Designing a minibinder against a bacterial Dabb family protein

The binder covers a mostly helical surface of this bacterial Dabb family protein, along with nearby loops and parts of its strands. The surface mixes charged side chains with small, aromatic and aliphatic ones.

Target sequence: MFRHCVMFKWADDASDEAKAAVAAGLDELAKMDCVGSFKHGADAGLRDDNYDYVAVADFDSIAAYRTYATDPGHLEMIANVIRPAISSRVAVQYHYDG

Starting binder, 80 residues: ADERLTQAYRATMYTLLAIERDLYRERLAVIQAIERRGTEALYRKRAELTFTIRTLNDIIEALEERYGYLVDPSEFGSAV

A model of the two together, with the target as the first chain:
């Protein structure tokens, strides 16, 4: 099993509508057959230095992740919805036993 | 590795990933059809697509293990 974890901070000018569009876009990405489990959500606010939002996607293999990563609809959603709404992104990717 | 090998690797990977994307889309359509009403033909088609996808995954991973060093690590990665 392969897990892809991304955290990001909202851009200063990101509206509530832009943030909702990101969440809806992530829901659409979760429907791809190459994606197994996909969870995302806003930070709970327990520390001021936390990032703002997280997406965690599981794949059967790195090749399945590569299909997700190169999908034209995914790339379009990143360019049009996510990238304008965020100021910063960090990620961790690792293998695990499911 | 020379520039020609790198170009061949990229072209091969993008082709294989595009094929895999189409196979996943086709299997999703079959899965959705089974959810409405499963048939022996649909179950067989899902199994055939699943086997083909797994075989293609193995090929992609073997190519990346052998030749992935030729490109920037982010070449086939996602920002999200």
């Amino acid at each position: 099993m392969f897990r892809h974890c991304v955290m990001f901070k909202w851009a200063d000018d990101a509206s509530d509508e832009a943030k909702a569009a990101v969440a809806a876009g992530l829901d659409e990405l979760a429907k791809m057959d190459c994606v197994g489990s996909f969870k995302h959500g806003a930070d709970a606010g327990l520390r001021d230095d936390n990032y703002d939002y997280v997406a965690v996607a599981d794949f059967d293999s790195i090749a399945a992740y590569r299909t997700y990563a190169t999908d034209p609809g995914h790339l379009e959603m990143i360019a049009n919805v996510i990238r304008p709404a965020i100021s910063s992104r960090v990620a961790v990717q690792y293998h695990y036993d499911g | 590795a020379d520039e020609r090998l790198t170009q061949a690797y990229r072209a091969t990977m993008y082709t294989l990933l595009a094929i895999e994307r189409d196979l996943y889309r086709e299997r999703l359509a079959v899965i959705q059809a089974i959810e409405r009403r499963g048939t022996e033909a649909l179950y067989r088609k899902r199994a055939e697509l699943t086997f083909t996808i797994r075989t293609l995954n193995d090929i992609i991973e073997a190519l990346e293990e052998r030749y992935g060093y030729l490109v920037d690590p982010s070449e086939f990665g996602s920002a999200v």

The structures and binding outcomes described here all come from computation, and none has been measured. Each step edits the incumbent, meaning the best binder so far, and is judged against it.

Step 1. The starting binder has no reliably modelled position on the target, so its contacts are unknown. What happens when F76Y and S78Y put tyrosines in its tail loop? Prediction: The pair is expected to reduce affinity. The variant cannot be placed reliably either, leaving no contacts to explain why.

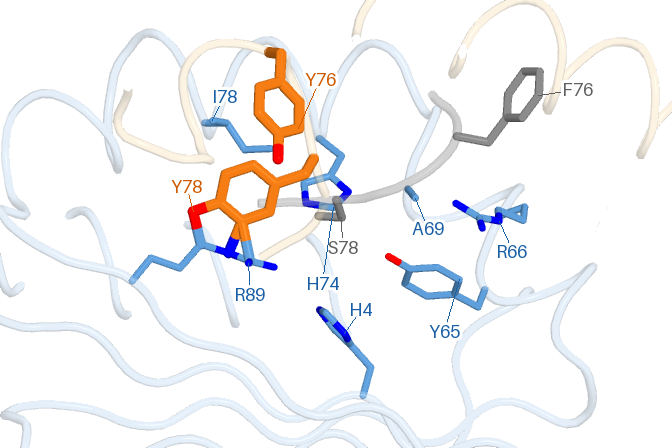
F76Y and S78Y near target Tyr65, Arg66 and Arg89, with old side chains gray, new ones orange and target residues blue. The close-ups each come from a single predicted structure, whose polar contacts are dashed; only those that persist from model to model count as bonds in the text.

Step 2. Q7E adds a negative charge to the binder's first helix, while D22R turns another positive. Neither original residue has known contacts. How does the pair fare? Prediction: Affinity is expected to fall. The binding position stays uncertain, as does the cause.

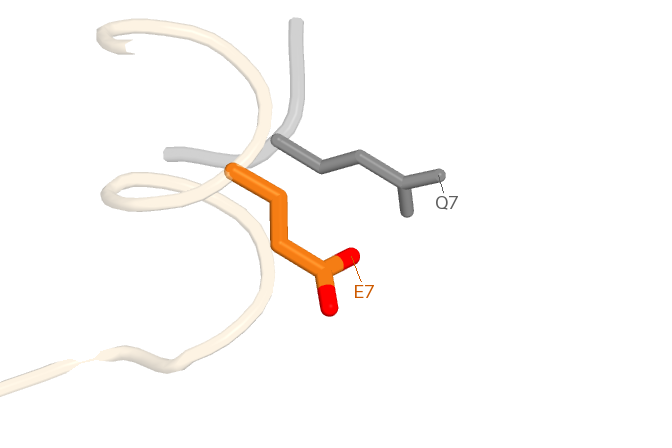
Q7E, with no target residue close enough to be drawn.

Step 3. L28D puts an acid in the first helix, and E64F swaps one in the second for an aromatic ring, again at sites without known partners. What follows? Prediction: These edits are expected to reduce affinity. No dependable complex emerges to suggest a reason.

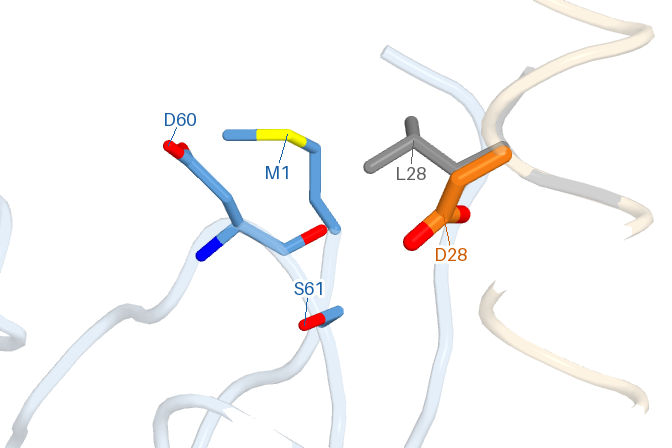
L28D near target Met1, Asp60 and Ser61, with the old binder laid onto the new pose.

Step 4. Binder Glu61, in the second helix, has no established contact. What does E61H do by replacing its carboxylate with an imidazole ring? Prediction: Reduced affinity is expected, with the interface still unresolved. The starting design remains the incumbent.

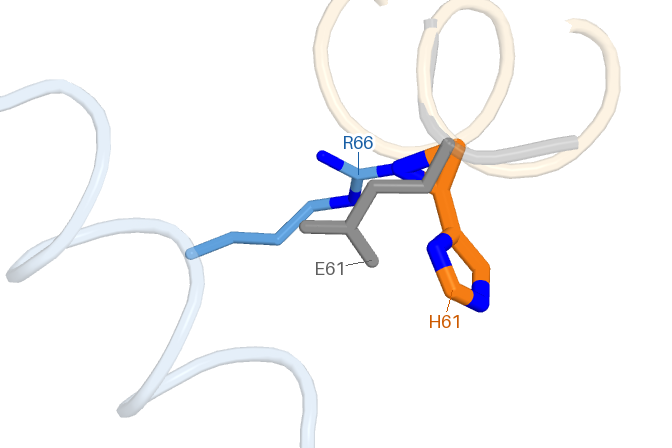
E61H near target Arg66, with the old binder laid onto the new pose.

Step 5. I31K adds a positive charge to the first helix, and A79G removes a methyl group from the tail. With no earlier contacts to go on, which way does affinity move? Prediction: The pair is expected to enhance affinity and is carried forward. The binder now has a defined position, its Lys31 forming a salt bridge with target Asp33 and its Gly79 a backbone hydrogen bond to target Arg89. Charge pairing and a more pliable tail may both contribute.

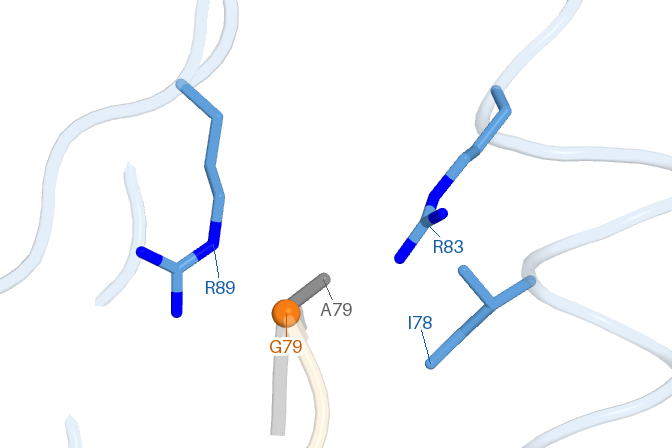
A79G near target Ile78, Arg83 and Arg89.

Step 6. Binder Glu64, in the second helix, forms a salt bridge with target Arg66. What is the effect of E64R? Prediction: This edit is expected to reduce affinity sharply. The binder loses its defined position, probably because an attractive charge pair becomes two mutually repelling arginines.

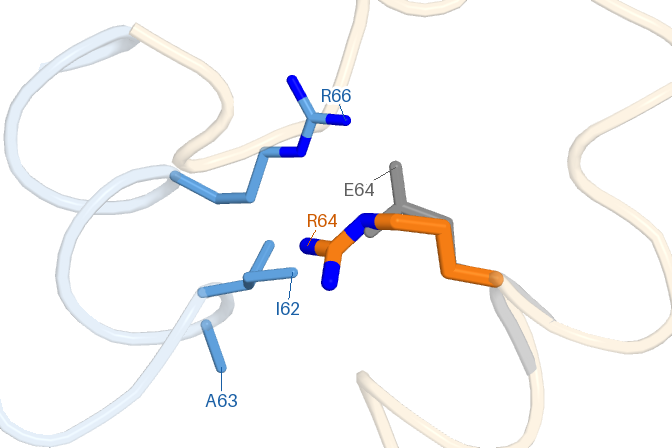
E64R laid onto the earlier design's pose, near target Ile62, Ala63 and Arg66.

Step 7. Binder Leu17, in the first helix, rests against target Arg66, the salt bridge partner of binder Glu64. What if L17T accompanies E64R? Prediction: A large reduction in affinity is again expected, and the binder cannot be placed with confidence. The charge reversal could account for this alone, so threonine's own effect is unknown.

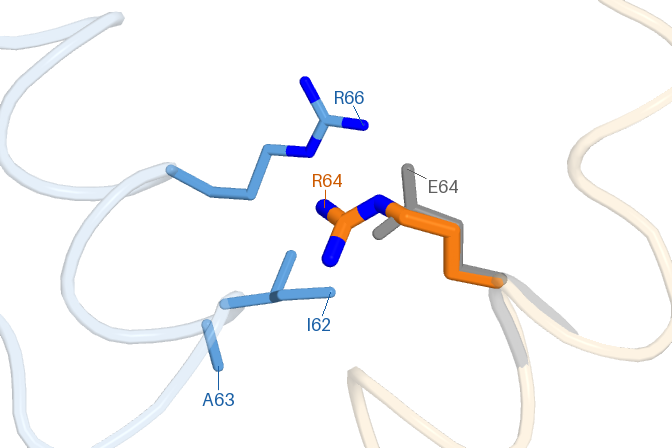
E64R in the double variant, laid onto the earlier design's pose beside target Ile62, Ala63 and Arg66.

Step 8. In the binder's tail, Gly77 grazes target Tyr65, Arg66 and Ala69. Binder Val80 nestles against target Phe8, Ile78 and Ile82 and makes a backbone hydrogen bond to Tyr68. How do G77W and V80Y fare? Prediction: Together they are expected to reduce affinity greatly. No reliable binding position remains, suggesting that one or both rings are too bulky here.

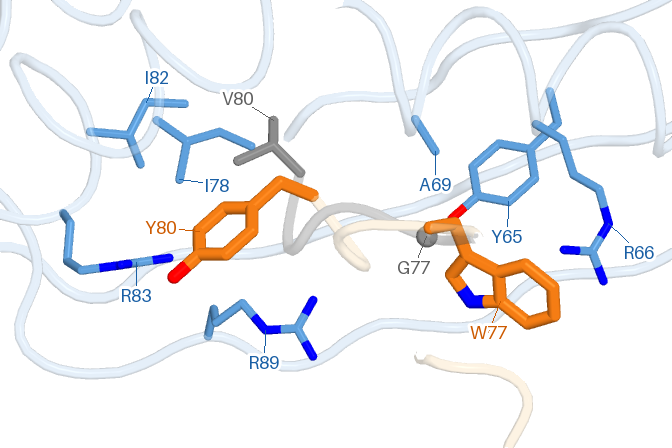
G77W and V80Y near target Tyr65, Arg66, Ile78 and Ile82.

Step 9. Binder Glu61 hydrogen bonds to target Ser61 and the backbone of Ile62 and Ala63, while binder Ser74, in the tail, has no lasting contact. What comes of E61D with S74D? Prediction: Enhanced affinity is expected, making this the incumbent. Binder Asp61 keeps only the Ala63 bond, and Asp74 finds no steady partner. Elsewhere, binder Arg25 gains a salt bridge with target Asp71, and binder Gly77 and Ser78 gain backbone hydrogen bonds to target Arg66 and Tyr65, respectively. The benefit may therefore come indirectly, from how the binder sits.

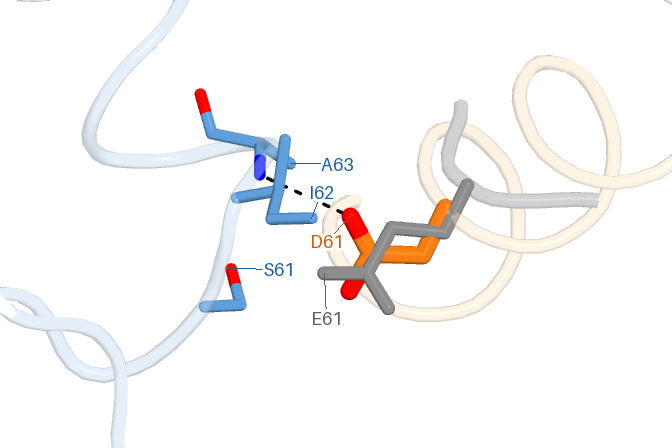
E61D beside target Ser61, Ile62 and Ala63.

Step 10. Binder Leu17 lies against target Arg66, and binder Gly77 makes backbone hydrogen bonds to target Tyr65 and Arg66. What happens when L17Y and G77M enlarge both? Prediction: Affinity is expected to drop steeply. The binder's placement becomes uncertain, possibly through crowding near Arg66 by either side chain.

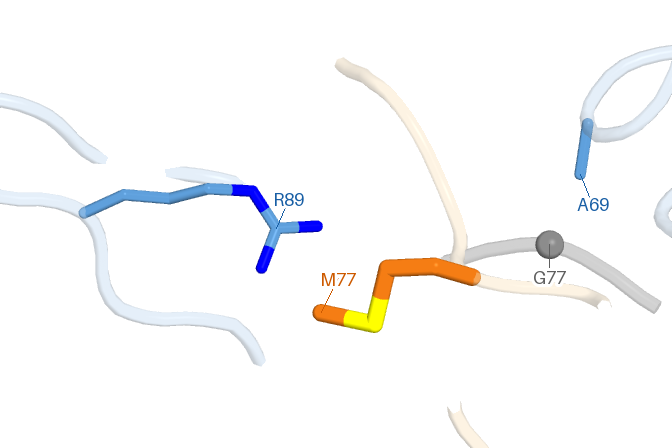
G77M near target Ala69 and Arg89.

Step 11. Binder Glu64 pairs with the charge of target Arg66, while binder Gly77 has backbone bonds to target Tyr65 and Arg66. What do E64Y and G77Q bring? Prediction: They are expected to reduce affinity substantially. Binder Tyr64 leans on Arg66, and binder Gln77 touches Tyr65 and hydrogen bonds to target Gln93. The binder's Asp61 and Ser78 gain contacts, but its Val80 leaves target Phe8. The additions probably cannot repay the lost salt bridge and backbone bonds.

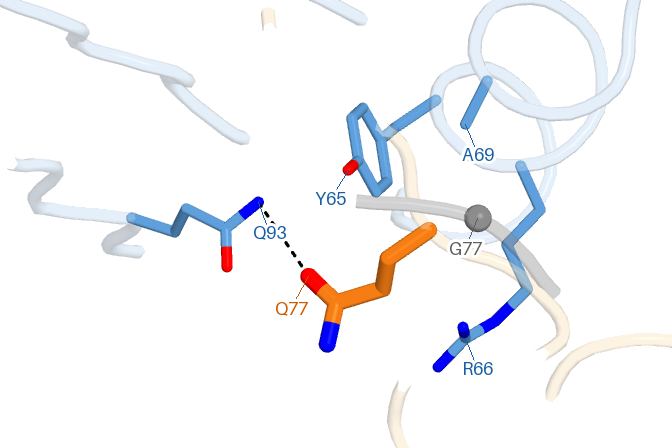
G77Q among target Tyr65, Arg66, Ala69 and Gln93.

Step 12. Binder Asp61 hydrogen bonds to the backbone of target Ala63, and binder Ser78 makes backbone bonds to target Tyr65 and Arg89. How does D61N with S78W compare? Prediction: Lower affinity is expected. Binder Asn61 keeps the Ala63 bond, but Trp78 trades its backbone bonds for packing against target Arg89 and Ala91. Binder Asn57 also loses its hydrogen bond to target Ser61. The missing bonds or the neutralized acid may be responsible.

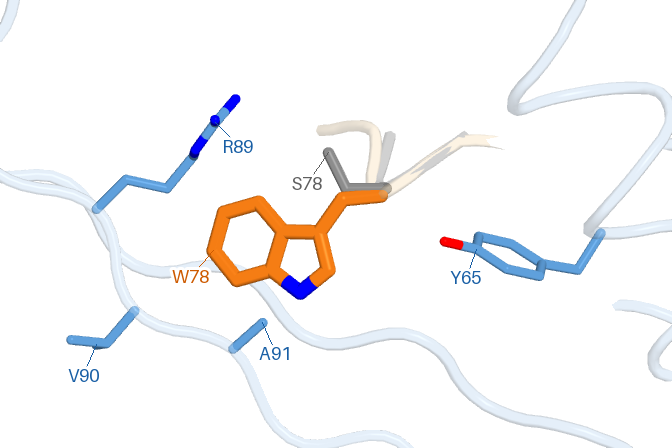
S78W near target Tyr65, Arg89, Val90 and Ala91.

Step 13. Binder Glu20, in the first helix, brushes target Ala63, Ala64 and Thr67. Binder Asn57, in the second, hydrogen bonds to target Ser61 and touches Ala63. What follows from E20V and N57Y? Prediction: The pair is expected to reduce affinity greatly. Binder Val20 meets Thr67, and binder Tyr57 covers both alanines without the Ser61 bond. Binder Arg21 gains bonds to target Thr70 and Asp71, but binder Val80 loses target Phe8. The added bulk may shift the binder at the tail's expense.

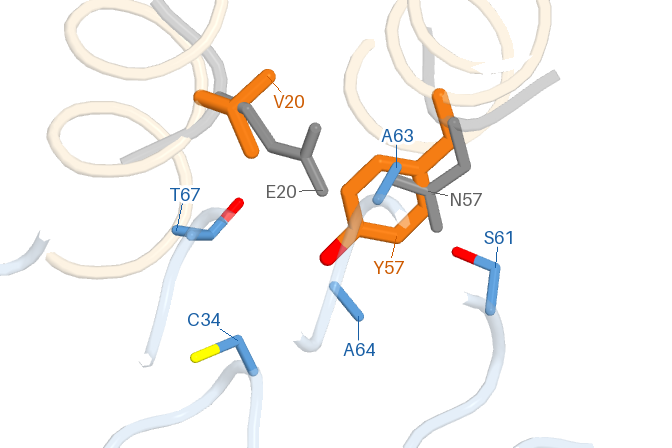
E20V and N57Y near target Ser61, Ala63, Ala64 and Thr67.

Step 14. The incumbent's Glu20 still skims target Ala63, Ala64 and Thr67. What does E20T do alone? Prediction: It is expected to enhance affinity and joins the incumbent. Binder Thr20 only grazes Thr67, but binder Arg21 gains hydrogen bonds to target Thr70 and the Thr67 backbone, plus a salt bridge with Asp71. Binder Arg25 and Asn57 give up their bonds to target Asp71 and Ser61, respectively. Removing the neighbouring acid may free Arg21 to reach the target, as its similar gains beside Val20 suggest.

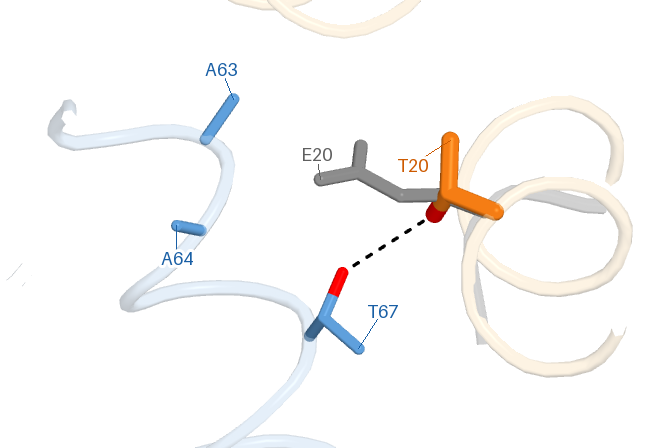
E20T beside target Ala63, Ala64 and Thr67.

Step 15. Binder Ser78 makes a backbone hydrogen bond to target Arg89. What happens when S78I makes it hydrophobic? Prediction: Affinity is expected to stay about the same, and the incumbent keeps serine. The isoleucine lacks that bond and lightly touches target Tyr65, Ala69, His74, Ile78 and Arg89. In possible compensation, binder Gly79 gains a backbone bond to Tyr65, and binder Val80 settles against His74.

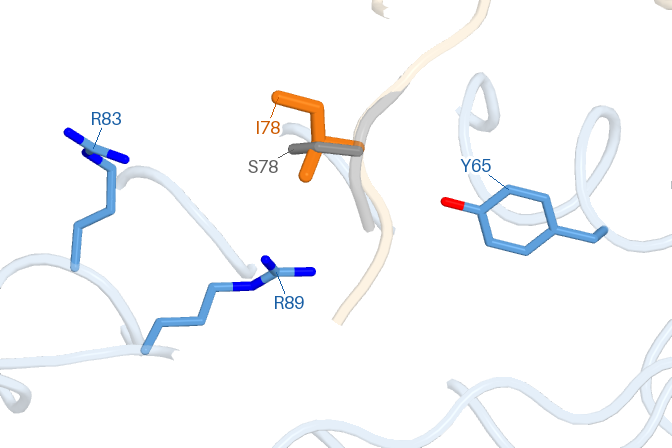
S78I near target Tyr65, Arg83 and Arg89.

Step 16. Binder Arg27 and Leu28, in the first helix, both rest against Asp33 in a target loop, Arg27 also forming a salt bridge. How do R27N and L28D fare? Prediction: A large reduction in affinity is expected. Binder Asn27 hardly reaches Asp33, while Asp28 brings a like charge against it. Binder Lys31 loses its salt bridge too, and binder Arg21 its bond to the target Thr67 backbone. Replacing attraction with repulsion is the likely cause.

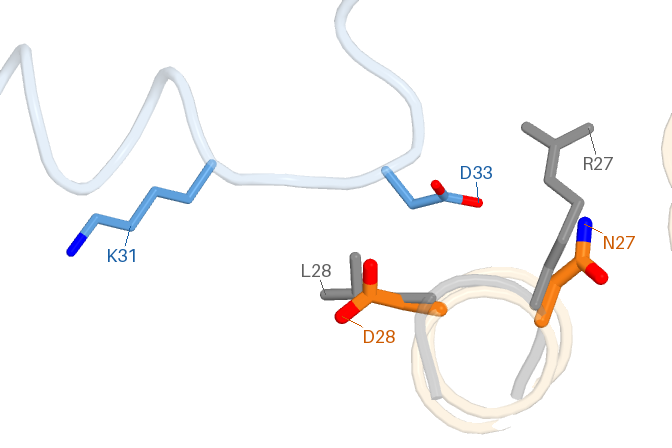
R27N and L28D near target Lys31 and Asp33.

Step 17. Binder Ile60, in the second helix, sits against target Ala63, and binder Gly79 makes a backbone bond to target Arg89. What results from I60W with G79N? Prediction: These edits are expected to reduce affinity. Binder Trp60 contacts target Ala63 and Arg66, while binder Asn79 touches target Ala91 and hydrogen bonds to Gln93. Despite further contacts by binder Arg27 and Val80, tail positions 78 and 79 both lose their backbone bonds to Arg89, which may outweigh the gains.

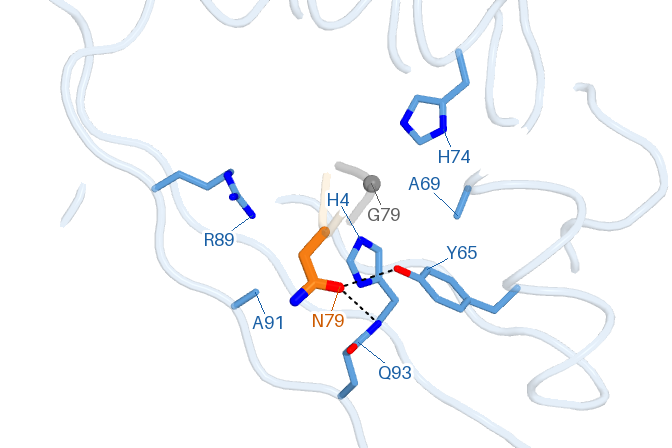
G79N near target Tyr65, Arg89, Ala91 and Gln93.

Step 18. Binder Tyr24, in the first helix, lies across target Asp33, Cys34 and Thr67, and binder Gly77 makes a backbone bond to target Arg66. What do Y24I and G77Y do? Prediction: They are expected to reduce affinity sharply, leaving no trustworthy binding position. Lost aromatic packing, a crowded tail or both could be the cause.

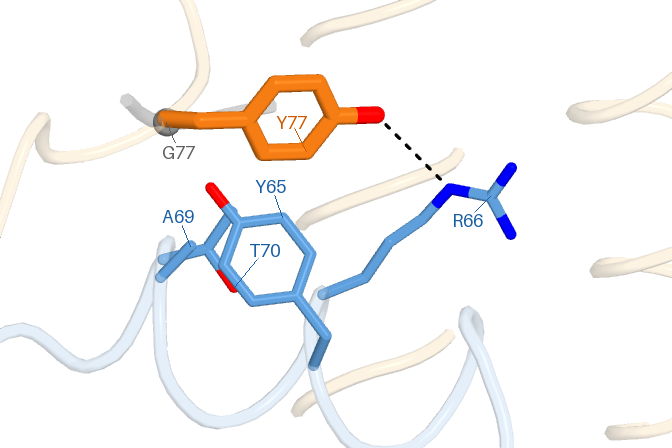
G77Y near target Tyr65, Arg66, Ala69 and Thr70.

The best design overall comes from step 14 and carries E20T, I31K, E61D, S74D and A79G. Together, these edits are expected to enhance affinity greatly over the start.

Final binder sequence: ADERLTQAYRATMYTLLAITRDLYRERLAVKQAIERRGTEALYRKRAELTFTIRTLNDIIDALEERYGYLVDPDEFGSGV

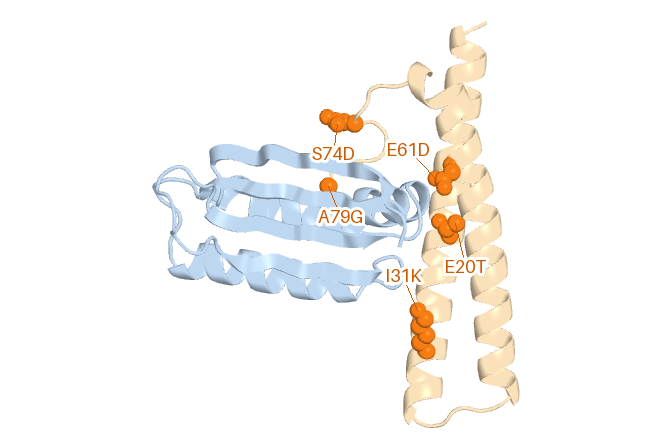
The whole final complex, with the target pale blue, the binder pale orange and side chains that differ from the start as orange spheres.

The predictions favor a binder that complements the target's charges. Binder Arg27 and Lys31 meet target Asp33, binder Arg21 meets target Asp71, and binder Glu64 meets target Arg66. Packing surrounds these pairs, with binder Leu17 and Phe76 against Arg66, binder Tyr24 and Leu28 by Asp33, and binder Asn57 and Ile60 over target Ala63. Small, neutral threonine is favored over glutamate at binder position 20. A short acid at 61 appears to suit the target's Ala63 backbone, though that edit is never tested alone.

In the binder's tail, the predictions favor slim residues at 77 to 79 that allow backbone hydrogen bonds to target Arg66 and Arg89, although 78 tolerates isoleucine. A compact hydrophobic residue at 80 suits target Ile78 and Ile82. The clearest thing to avoid is a positive charge at binder position 64. Paired edits also argue against an acid facing target Asp33, larger residues in place of binder Gly77 or Gly79, and added aromatic bulk that costs existing hydrogen bonds or salt bridges.